Editing a minibinder against a MarR family regulator

The target's only tryptophan lay near its N terminus, in a hydrophobic patch shared with a leucine, a phenylalanine and an isoleucine. That target was a DNA-binding MarR family transcriptional regulator from Sphingomonadales, and the binder was an 83-residue minibinder.

Target sequence: MSDASLSGWMRALVGYVRSGEPDLTNRQMALLMIVYLTPGPHTVRGLARVLGVSKPVVTRALNTLGALGYLRRERDQDDRRNVFVVRTSSGADFLEGFKRNIRGSERGGDRDPDRRPALGQLAHAHR

Starting binder: SERYVLAFAAAAVAFDDGDDDRLRRRLRALGFDDDEIEEIVEATRLSRRVNRALRRRGLRRFYRFFTFKMFSVLDEIERRRAQ

Folding the sequences together gives this model.
Amino acid sequence: MSDASLSGWMRALVGYVRSGEPDLTNRQMALLMIVYLTPGPHTVRGLARVLGVSKPVVTRALNTLGALGYLRRERDQDDRRNVFVVRTSSGADFLEGFKRNIRGSERGGDRDPDRRPALGQLAHAHR
Amino acid sequence: SERYVLAFAAAAVAFDDGDDDRLRRRLRALGFDDDEIEEIVEATRLSRRVNRALRRRGLRRFYRFFTFKMFSVLDEIERRRAQ
């Protein structure tokens, strides 16, 4: 990470803020990544445990992410206290766009073009 | 791998609550070494500084900087371990 690229980052950040694209909180982004990049099934209780936060915090994040269309909740038919959190095609598309933004930031211009981000292959999140 | 997704998540929580000692403990439990842990903690701290600088300029919070910076750090750690 070079200091010479910091002004480039600042310009990109200002452009993003002005674009009007949804700006997820860090917890919302983390929850989205857990659901799309780690094996399921995912539940509200499981996500709270993994994140180390309370269930109400997860529920509030899911309300926002659900309103954006990035996640969906489904009640467990076998245990109605259990709520599954499932992927959507829109959430997968959002994360694909995020992968492209990382490449556009020039943060590893000499990176192996076949190498996936450390956080897994975003292109397969559609399933 | 799942380890790196969970590291991202731990750092995201620490960004919000400021509890870097909890972050260190969670990263150690995930198998990161001391140098890797400090790289992740420093990325979280840098991201807070950037956010404060944006607020001073009257701009909205910009959580995407944290995400990009943390991806970069975690990618580099993973790359070094794979060699």

At the start, binder helix 4 covered target Trp9, Leu13, Phe98 and Ile102. Helix 1 lay across target Met29, Ala30, Met33 and Ile34, while helix 2 hydrogen-bonded to the target backbone from Val50 to Gly52. All structures and outcomes here were computed rather than measured. Each step applied its edits to the best binder so far, called the working design.

Step 1. R60L/F68T changed a loop arginine with no stable target contact and a helix 4 phenylalanine lying against target Trp9, Phe98 and Ile102. The variant was predicted to bind worse and was dropped. In a shifted pose, Leu60 reached target Leu13 and Val17, but Thr68 only grazed target Ile102, and contacts with target Ala118 disappeared. Losing the ring probably cost more than the leucine supplied.

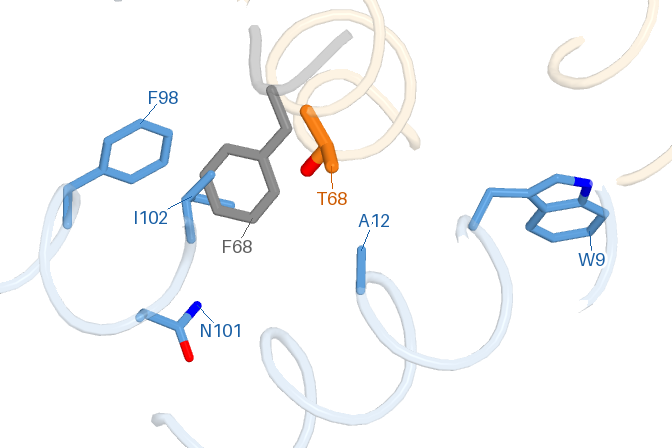
F68T near target Trp9, Phe98 and Ile102, with the old side chain in gray, the new one in orange and target residues in blue. The close-ups each come from a single predicted structure, whose polar contacts are dashed; the text goes by what most predictions agree on, which may be fewer bonds.

Step 2. A9V/Y63F enlarged a helix 1 alanine touching target Ile34 and took the hydroxyl from a helix 4 tyrosine beside target Asp23. According to the model, the pair likely diminished binding greatly, and it was discarded. No reliable pose emerged. A branched valine may have crowded the closely fitted helix, although the tyrosine edit could also have been responsible.

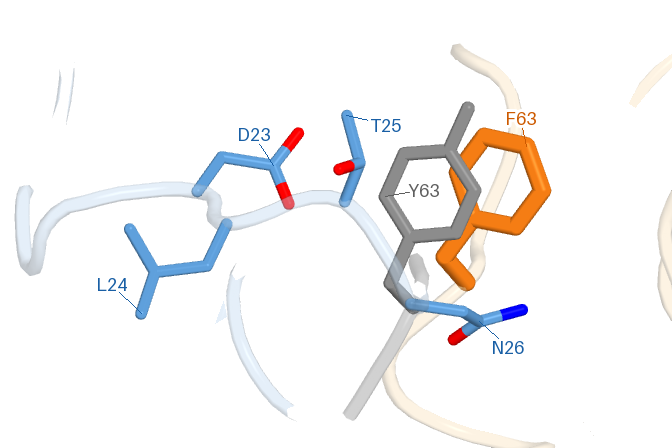
Y63F beside target Asp23, Leu24, Thr25 and Asn26.

Step 3. A9Y/R22L replaced the same alanine at target Ile34, along with a helix 2 arginine that hydrogen-bonded to the backbone of target Gly52. Swapped into the working design, these edits severely impaired predicted binding and were not kept. The binder could not be placed with confidence. A second setback with a larger residue at position 9 suggested limited room there, though leucine also lacked arginine's hydrogen-bond donors.

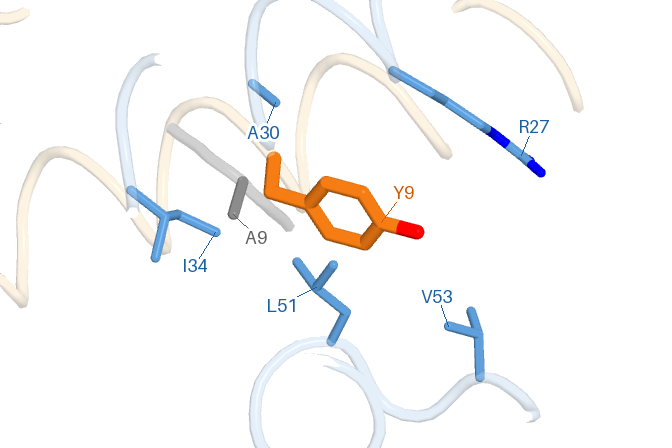
A9Y among target Arg27, Ala30, Ile34, Leu51 and Val53.

Step 4. F71L/S72G altered neighbors in helix 4. Phe71 had touched target Met33, Phe98, Ile102, Pro117 and Leu119, while Ser72 had no consistent partner. The pair was predicted to favor complex formation and entered the working design. Leu71 only brushed target Met33 and Ile102, and the pose moved, bringing binder Arg64 onto target Phe98 while giving up contacts with target Ala118. The contacts did not readily explain the gain; perhaps smaller side chains let the helix settle more comfortably.

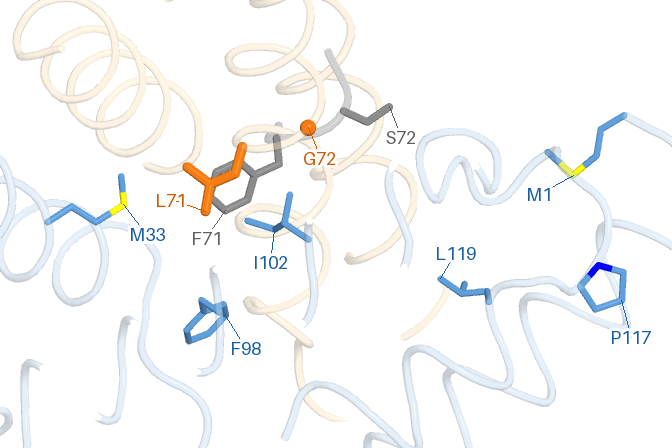
F71L/S72G with target Met33, Phe98, Ile102, Pro117 and Leu119.

Step 5. E2Q/L59R neutralized a helix 1 glutamate resting on target Thr38 and put a charge in place of a loop leucine that grazed target Val14. The model indicated essentially unaltered binding, so the working design stood. Gln2 touched target Thr38 and Pro39, and Arg59 found no lasting partner. As the pose shifted, binder Arg64 traded target Pro22 and Phe98 for Leu13 and Val17. These exchanges may have roughly balanced.

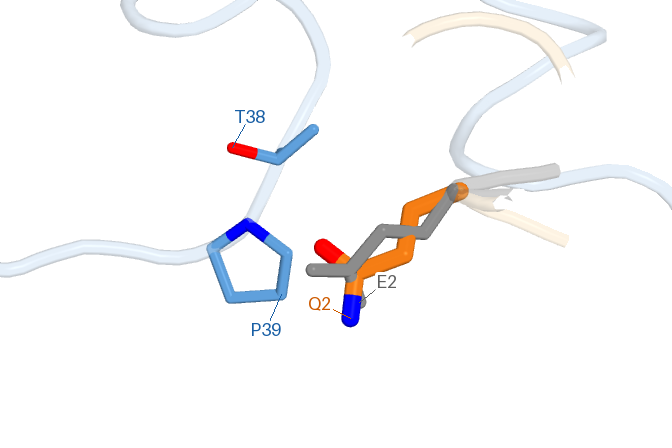
E2Q near target Thr38 and Pro39, with the old binder laid onto the new pose.

Step 6. A12L/T67M lengthened a helix 1 alanine facing target Asn26 and a helix 4 threonine touching target Met29 and Phe98. The modelled interface bound far worse, and both edits were set aside. There was no trustworthy pose to inspect. Since both old residues were small and already against the target, either replacement could have been too long for its space.

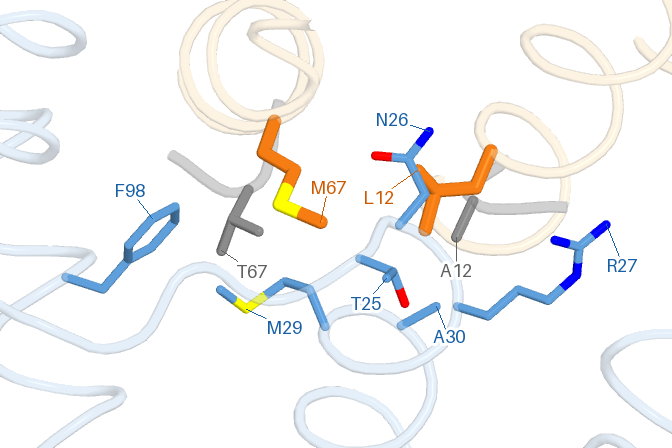
A12L/T67M around target Asn26, Met29, Ala30 and Phe98.

Step 7. V5S/F68M replaced a helix 1 valine nestled among target Met33, Ile34, Leu37 and Thr38, plus the phenylalanine then touching target Phe98 and Ile102. By the model's account, binding likely fell sharply, and the variant was dropped. Its placement was too uncertain to assign contacts. A small polar serine probably suited the valine's greasy surroundings poorly, and flexible methionine may have been a weak substitute for a flat ring.

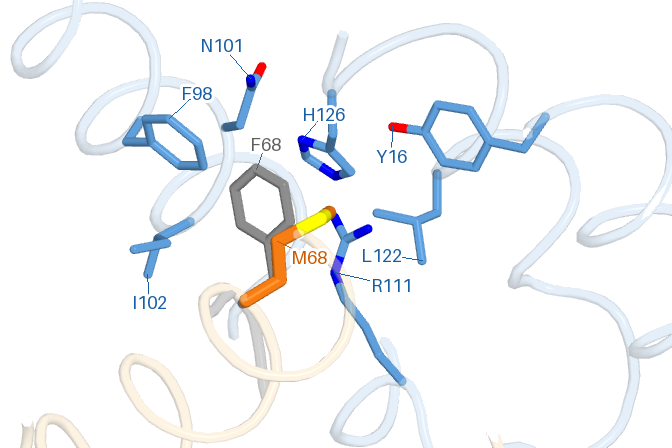
F68M near target Tyr16, Phe98 and Ile102, with the variant laid onto the earlier design's pose.

Step 8. R64P/T67I edited the start of helix 4. Arg64 had hydrogen-bonded to target Pro22 and Asp23, formed a salt bridge with that aspartate and leaned on target Phe98; Thr67 had touched target Met29 and Phe98. The edits favored complex formation in the prediction and were carried forward. In a shifted pose, Pro64 met target Leu13, Tyr16 and Val17, while Ile67 kept the threonine's partners. Binder Asp75 gained target Ala118 and Leu119, and binder Phe15 left target Asn26. Proline often suits a helix's first turn, and isoleucine keeps threonine's branching without its hydroxyl, so either could have helped on this nonpolar surface.

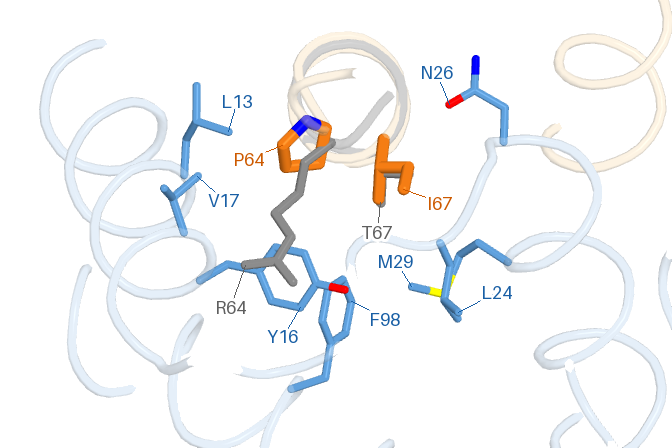
R64P/T67I with target Leu13, Tyr16, Val17, Met29 and Phe98, the old binder laid onto the new pose.

Step 9. F8L/F66N removed two rings, one spanning target Met29, Ala30 and Met33 from helix 1, the other covering target Asn26 from helix 4. The model returned greatly impaired binding, and the working design stayed. Leu8 retained only target Met33, Asn66 scarcely reached target Asn26, and the pose moved. The smaller side chains probably left this target helix poorly covered, though their separate costs were unknown.

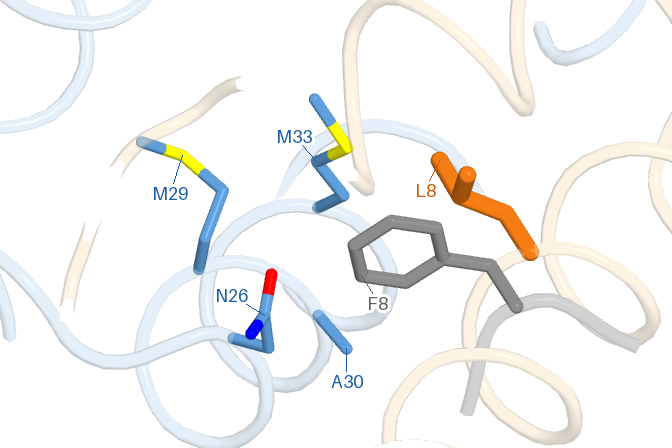
F8L facing target Asn26, Met29, Ala30 and Met33.

Step 10. D33S/E78A removed two negative charges, a loop aspartate without a steady partner and a helix 4 glutamate that grazed target Gln121. This variant was predicted to bind better and became the working design. Ser33 still made no stable contact, Ala78 lightly touched target Ala118 and Gln121, and helix 4 lost contacts with target Leu119 and Leu122. Those changes did not explain the gain, although alanine's preference for helices might have contributed.

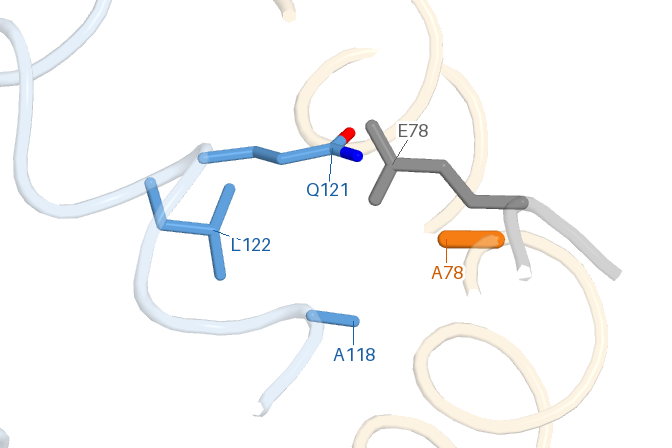
E78A near target Ala118, Gln121 and Leu122.

Step 11. R22E/I67V reversed the charge of the arginine bonded to target Gly52 and shortened the isoleucine on target Met29. The calculation suggested much weaker binding, so neither edit was retained. Glu22 had no steady contact, Val67 touched target Met29 and Phe98, and binder Pro64 lost target Val17. A carboxylate may have been unwelcome near backbone carbonyls, or valine may have filled its space less completely.

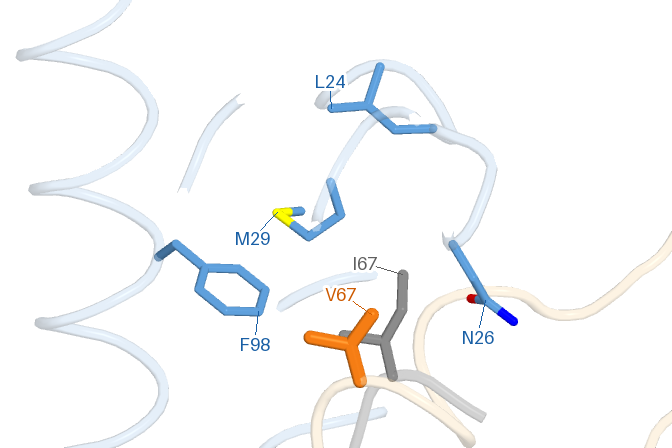
I67V among target Leu24, Asn26, Met29 and Phe98.

Step 12. F8Y/F68N added a hydroxyl to the ring on target Met29, Ala30 and Met33 and replaced Phe68, by then surrounded by target Trp9, Ala12, Leu13, Tyr16, Phe98 and Ile102. Introduced into the working design, the pair badly impaired modelled binding and was rejected. Tyr8 kept its predecessor's partners, whereas Asn68 only skimmed target Phe98 and Ile102. Contacts with target Gly52 and Val17 also lapsed. Putting a small polar amide in the hydrophobic pocket seemed the likelier cause.

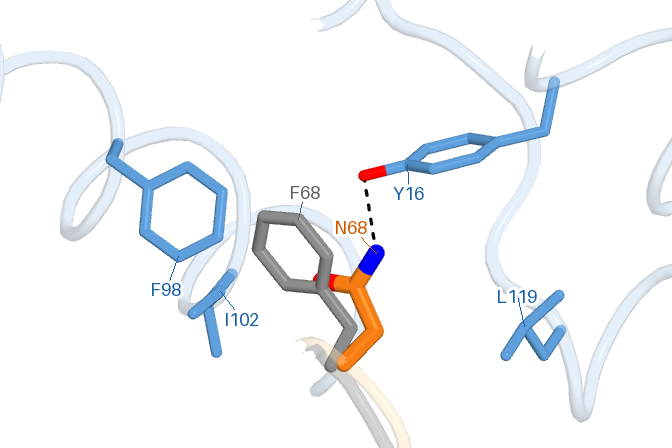
F68N near target Tyr16, Phe98, Ile102 and Leu119, with the old binder laid onto the new pose.

Step 13. S1D/P64G changed the N-terminal serine, which brushed target Gln121, and the proline seated on target Tyr16 and Val17. The edits were predicted to disfavor complex formation strongly and were dropped. Asp1 held no contact, and Gly64 only grazed target Leu13 and Asp23. Glycine probably sacrificed both the nonpolar surface and the rigidity of proline, though a cost from the aspartate could not be excluded.

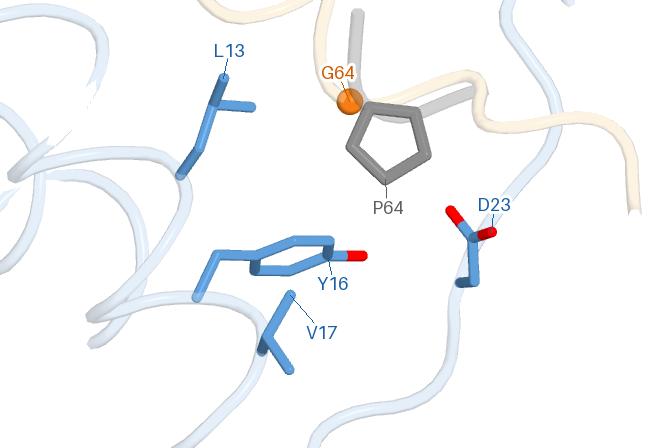
P64G beside target Leu13, Tyr16, Val17 and Asp23.

Step 14. A12Y/A78Y put tyrosines in place of two binder alanines, the first against target Asn26 and the second just reaching target Ala118 and Gln121. The computed result was far poorer binding, leaving the working design unchanged. No dependable pose was found. Together with step 6, this suggested that binder position 12 had little room for bulk, although neither step changed it alone.

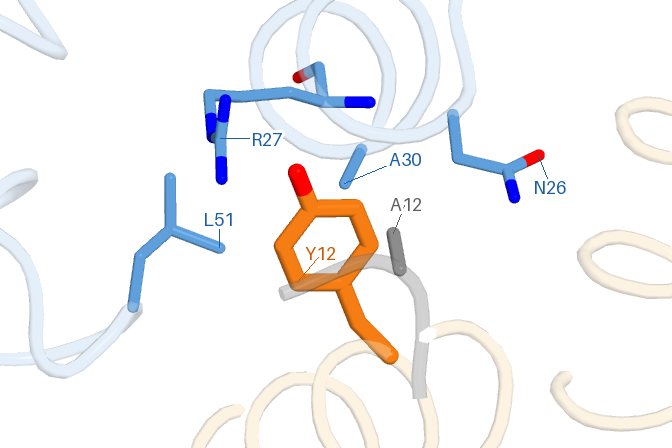
A12Y near target Asn26, Arg27, Ala30 and Leu51.

Step 15. R22Q/F65L replaced the arginine bonded to target Gly52 and a helix 4 phenylalanine in faint contact with target Leu13. The variant was expected to bind about as well as the working design and was not adopted. Gln22 made no steady contact, while Leu65 still grazed target Leu13. The arginine's hydrogen bond therefore looked dispensable, suggesting that steps 3 and 11 reflected the particular replacements or their partner edits.

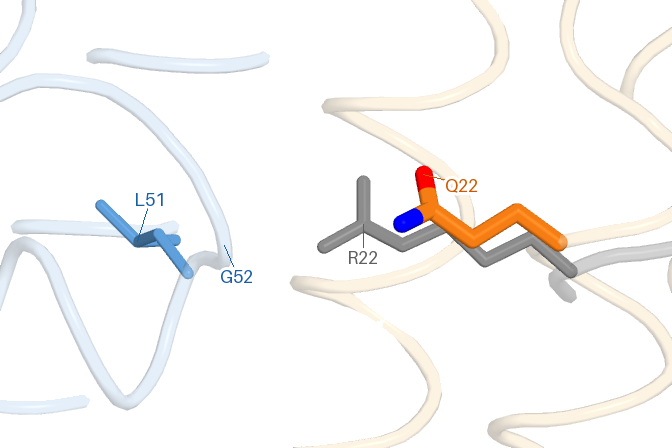
R22Q next to target Leu51 and Gly52.

Step 16. S1D/I67F again changed the serine near target Gln121, this time with a ring replacing the isoleucine on target Met29. From the prediction, the pair likely weakened binding by a wide margin, and it was discarded. Asp1 had no stable partner, while Phe67 reached target Met29, Met33 and Phe98. Nearby binder residues gained contacts too, but helices 1 and 2 lost target Val53 and Gly52, respectively. The ring may have wedged the other helices away, though S1D had now appeared in two poor variants.

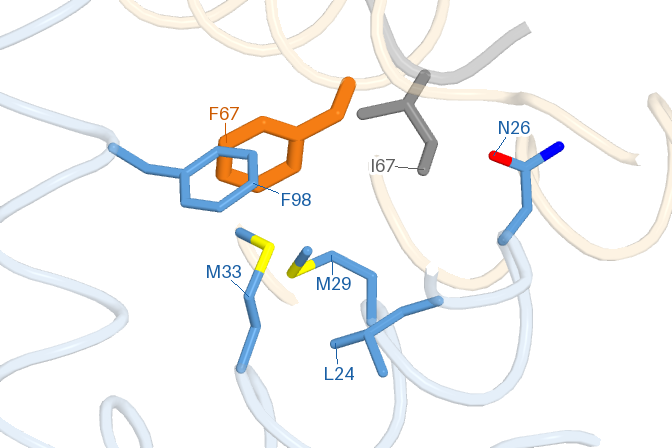
I67F among target Asn26, Met29, Met33 and Phe98.

Step 17. F8L/R26K replaced the ring on target Met29, Ala30 and Met33 and a helix 2 arginine hydrogen-bonded to the backbone of target Val50 and Leu51. In the working design, these edits sharply reduced predicted binding and were not kept. Leu8 again held only target Met33, and Lys26 merely skimmed target Arg49 through Gly52. The echo of step 9 implicated the missing ring, while lysine apparently could not reproduce the bonds made by arginine's broader tip.

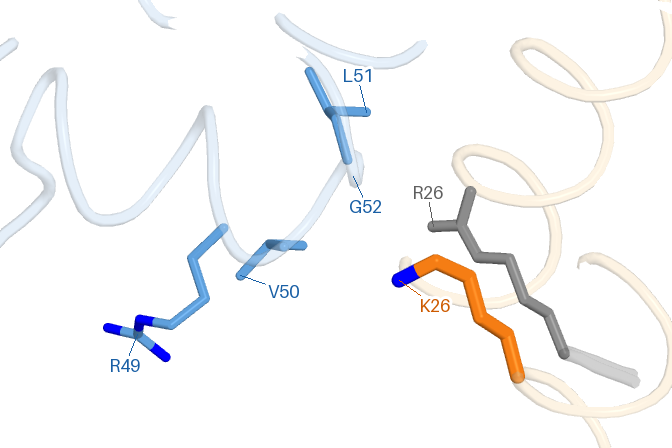
R26K along target Arg49, Val50, Leu51 and Gly52.

Step 18. P64M/L71F replaced the proline on target Tyr16 and Val17 and restored phenylalanine where Leu71 touched target Trp9 and Phe98. In the model, the pair heavily disfavored complex formation, and it was dropped. Met64 touched target Tyr16 and Phe98, while Phe71 reached target Met33, Phe98, Leu119 and Leu122 but not Trp9. The result fitted steps 4 and 8, suggesting that compact residues seated helix 4 better, without showing which position mattered more.

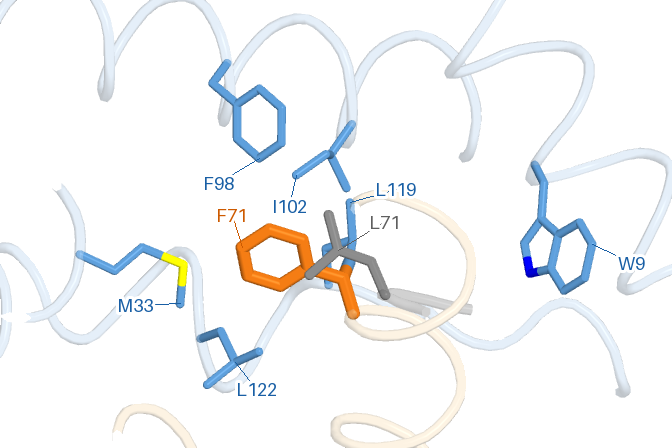
L71F among target Trp9, Met33, Phe98, Leu119 and Leu122.

The best design overall came from step 10 and carried D33S/R64P/T67I/F71L/S72G/E78A. It was predicted to bind far better than the start, with a confidently modelled interface.

Final binder: SERYVLAFAAAAVAFDDGDDDRLRRRLRALGFSDDEIEEIVEATRLSRRVNRALRRRGLRRFYPFFIFKMLGVLDEIARRRAQ

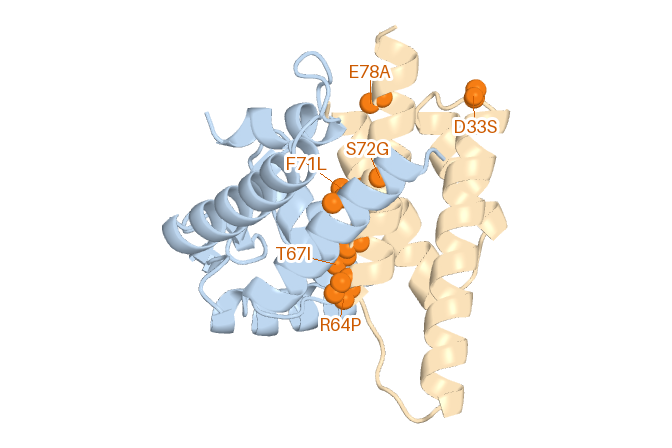
The whole final complex, with the target in pale blue, the binder in pale orange and side chains that differ from the start as orange spheres.

The predictions favored a closely fitted hydrophobic interface, although paired edits made each positional preference an inference. On binder helix 1, they favored nonpolar Val5 against target Met33, Ile34 and Leu37, aromatic Phe8 across target Met29 and Ala30, and small alanines at positions 9 and 12. On helix 4, they favored Phe68 in the pocket around target Trp9, Phe98 and Ile102, supported by rigid Pro64, branched Ile67 and compact Leu71.

Among polar contacts, the favored design kept binder Arg26 bonded to the backbone of target Val50 and Leu51, plus an untested salt bridge from binder Asp16 to target Arg27. Binder positions 2, 22, 59 and 65 each tolerated a replacement. The predictions argued against bulk at binder positions 9 and 12, a small polar residue at 5, ring loss at 8 or 68, and flexible residues at 64. They also disfavored variants with phenylalanine at 67 or 71, even though those rings touched more of the target.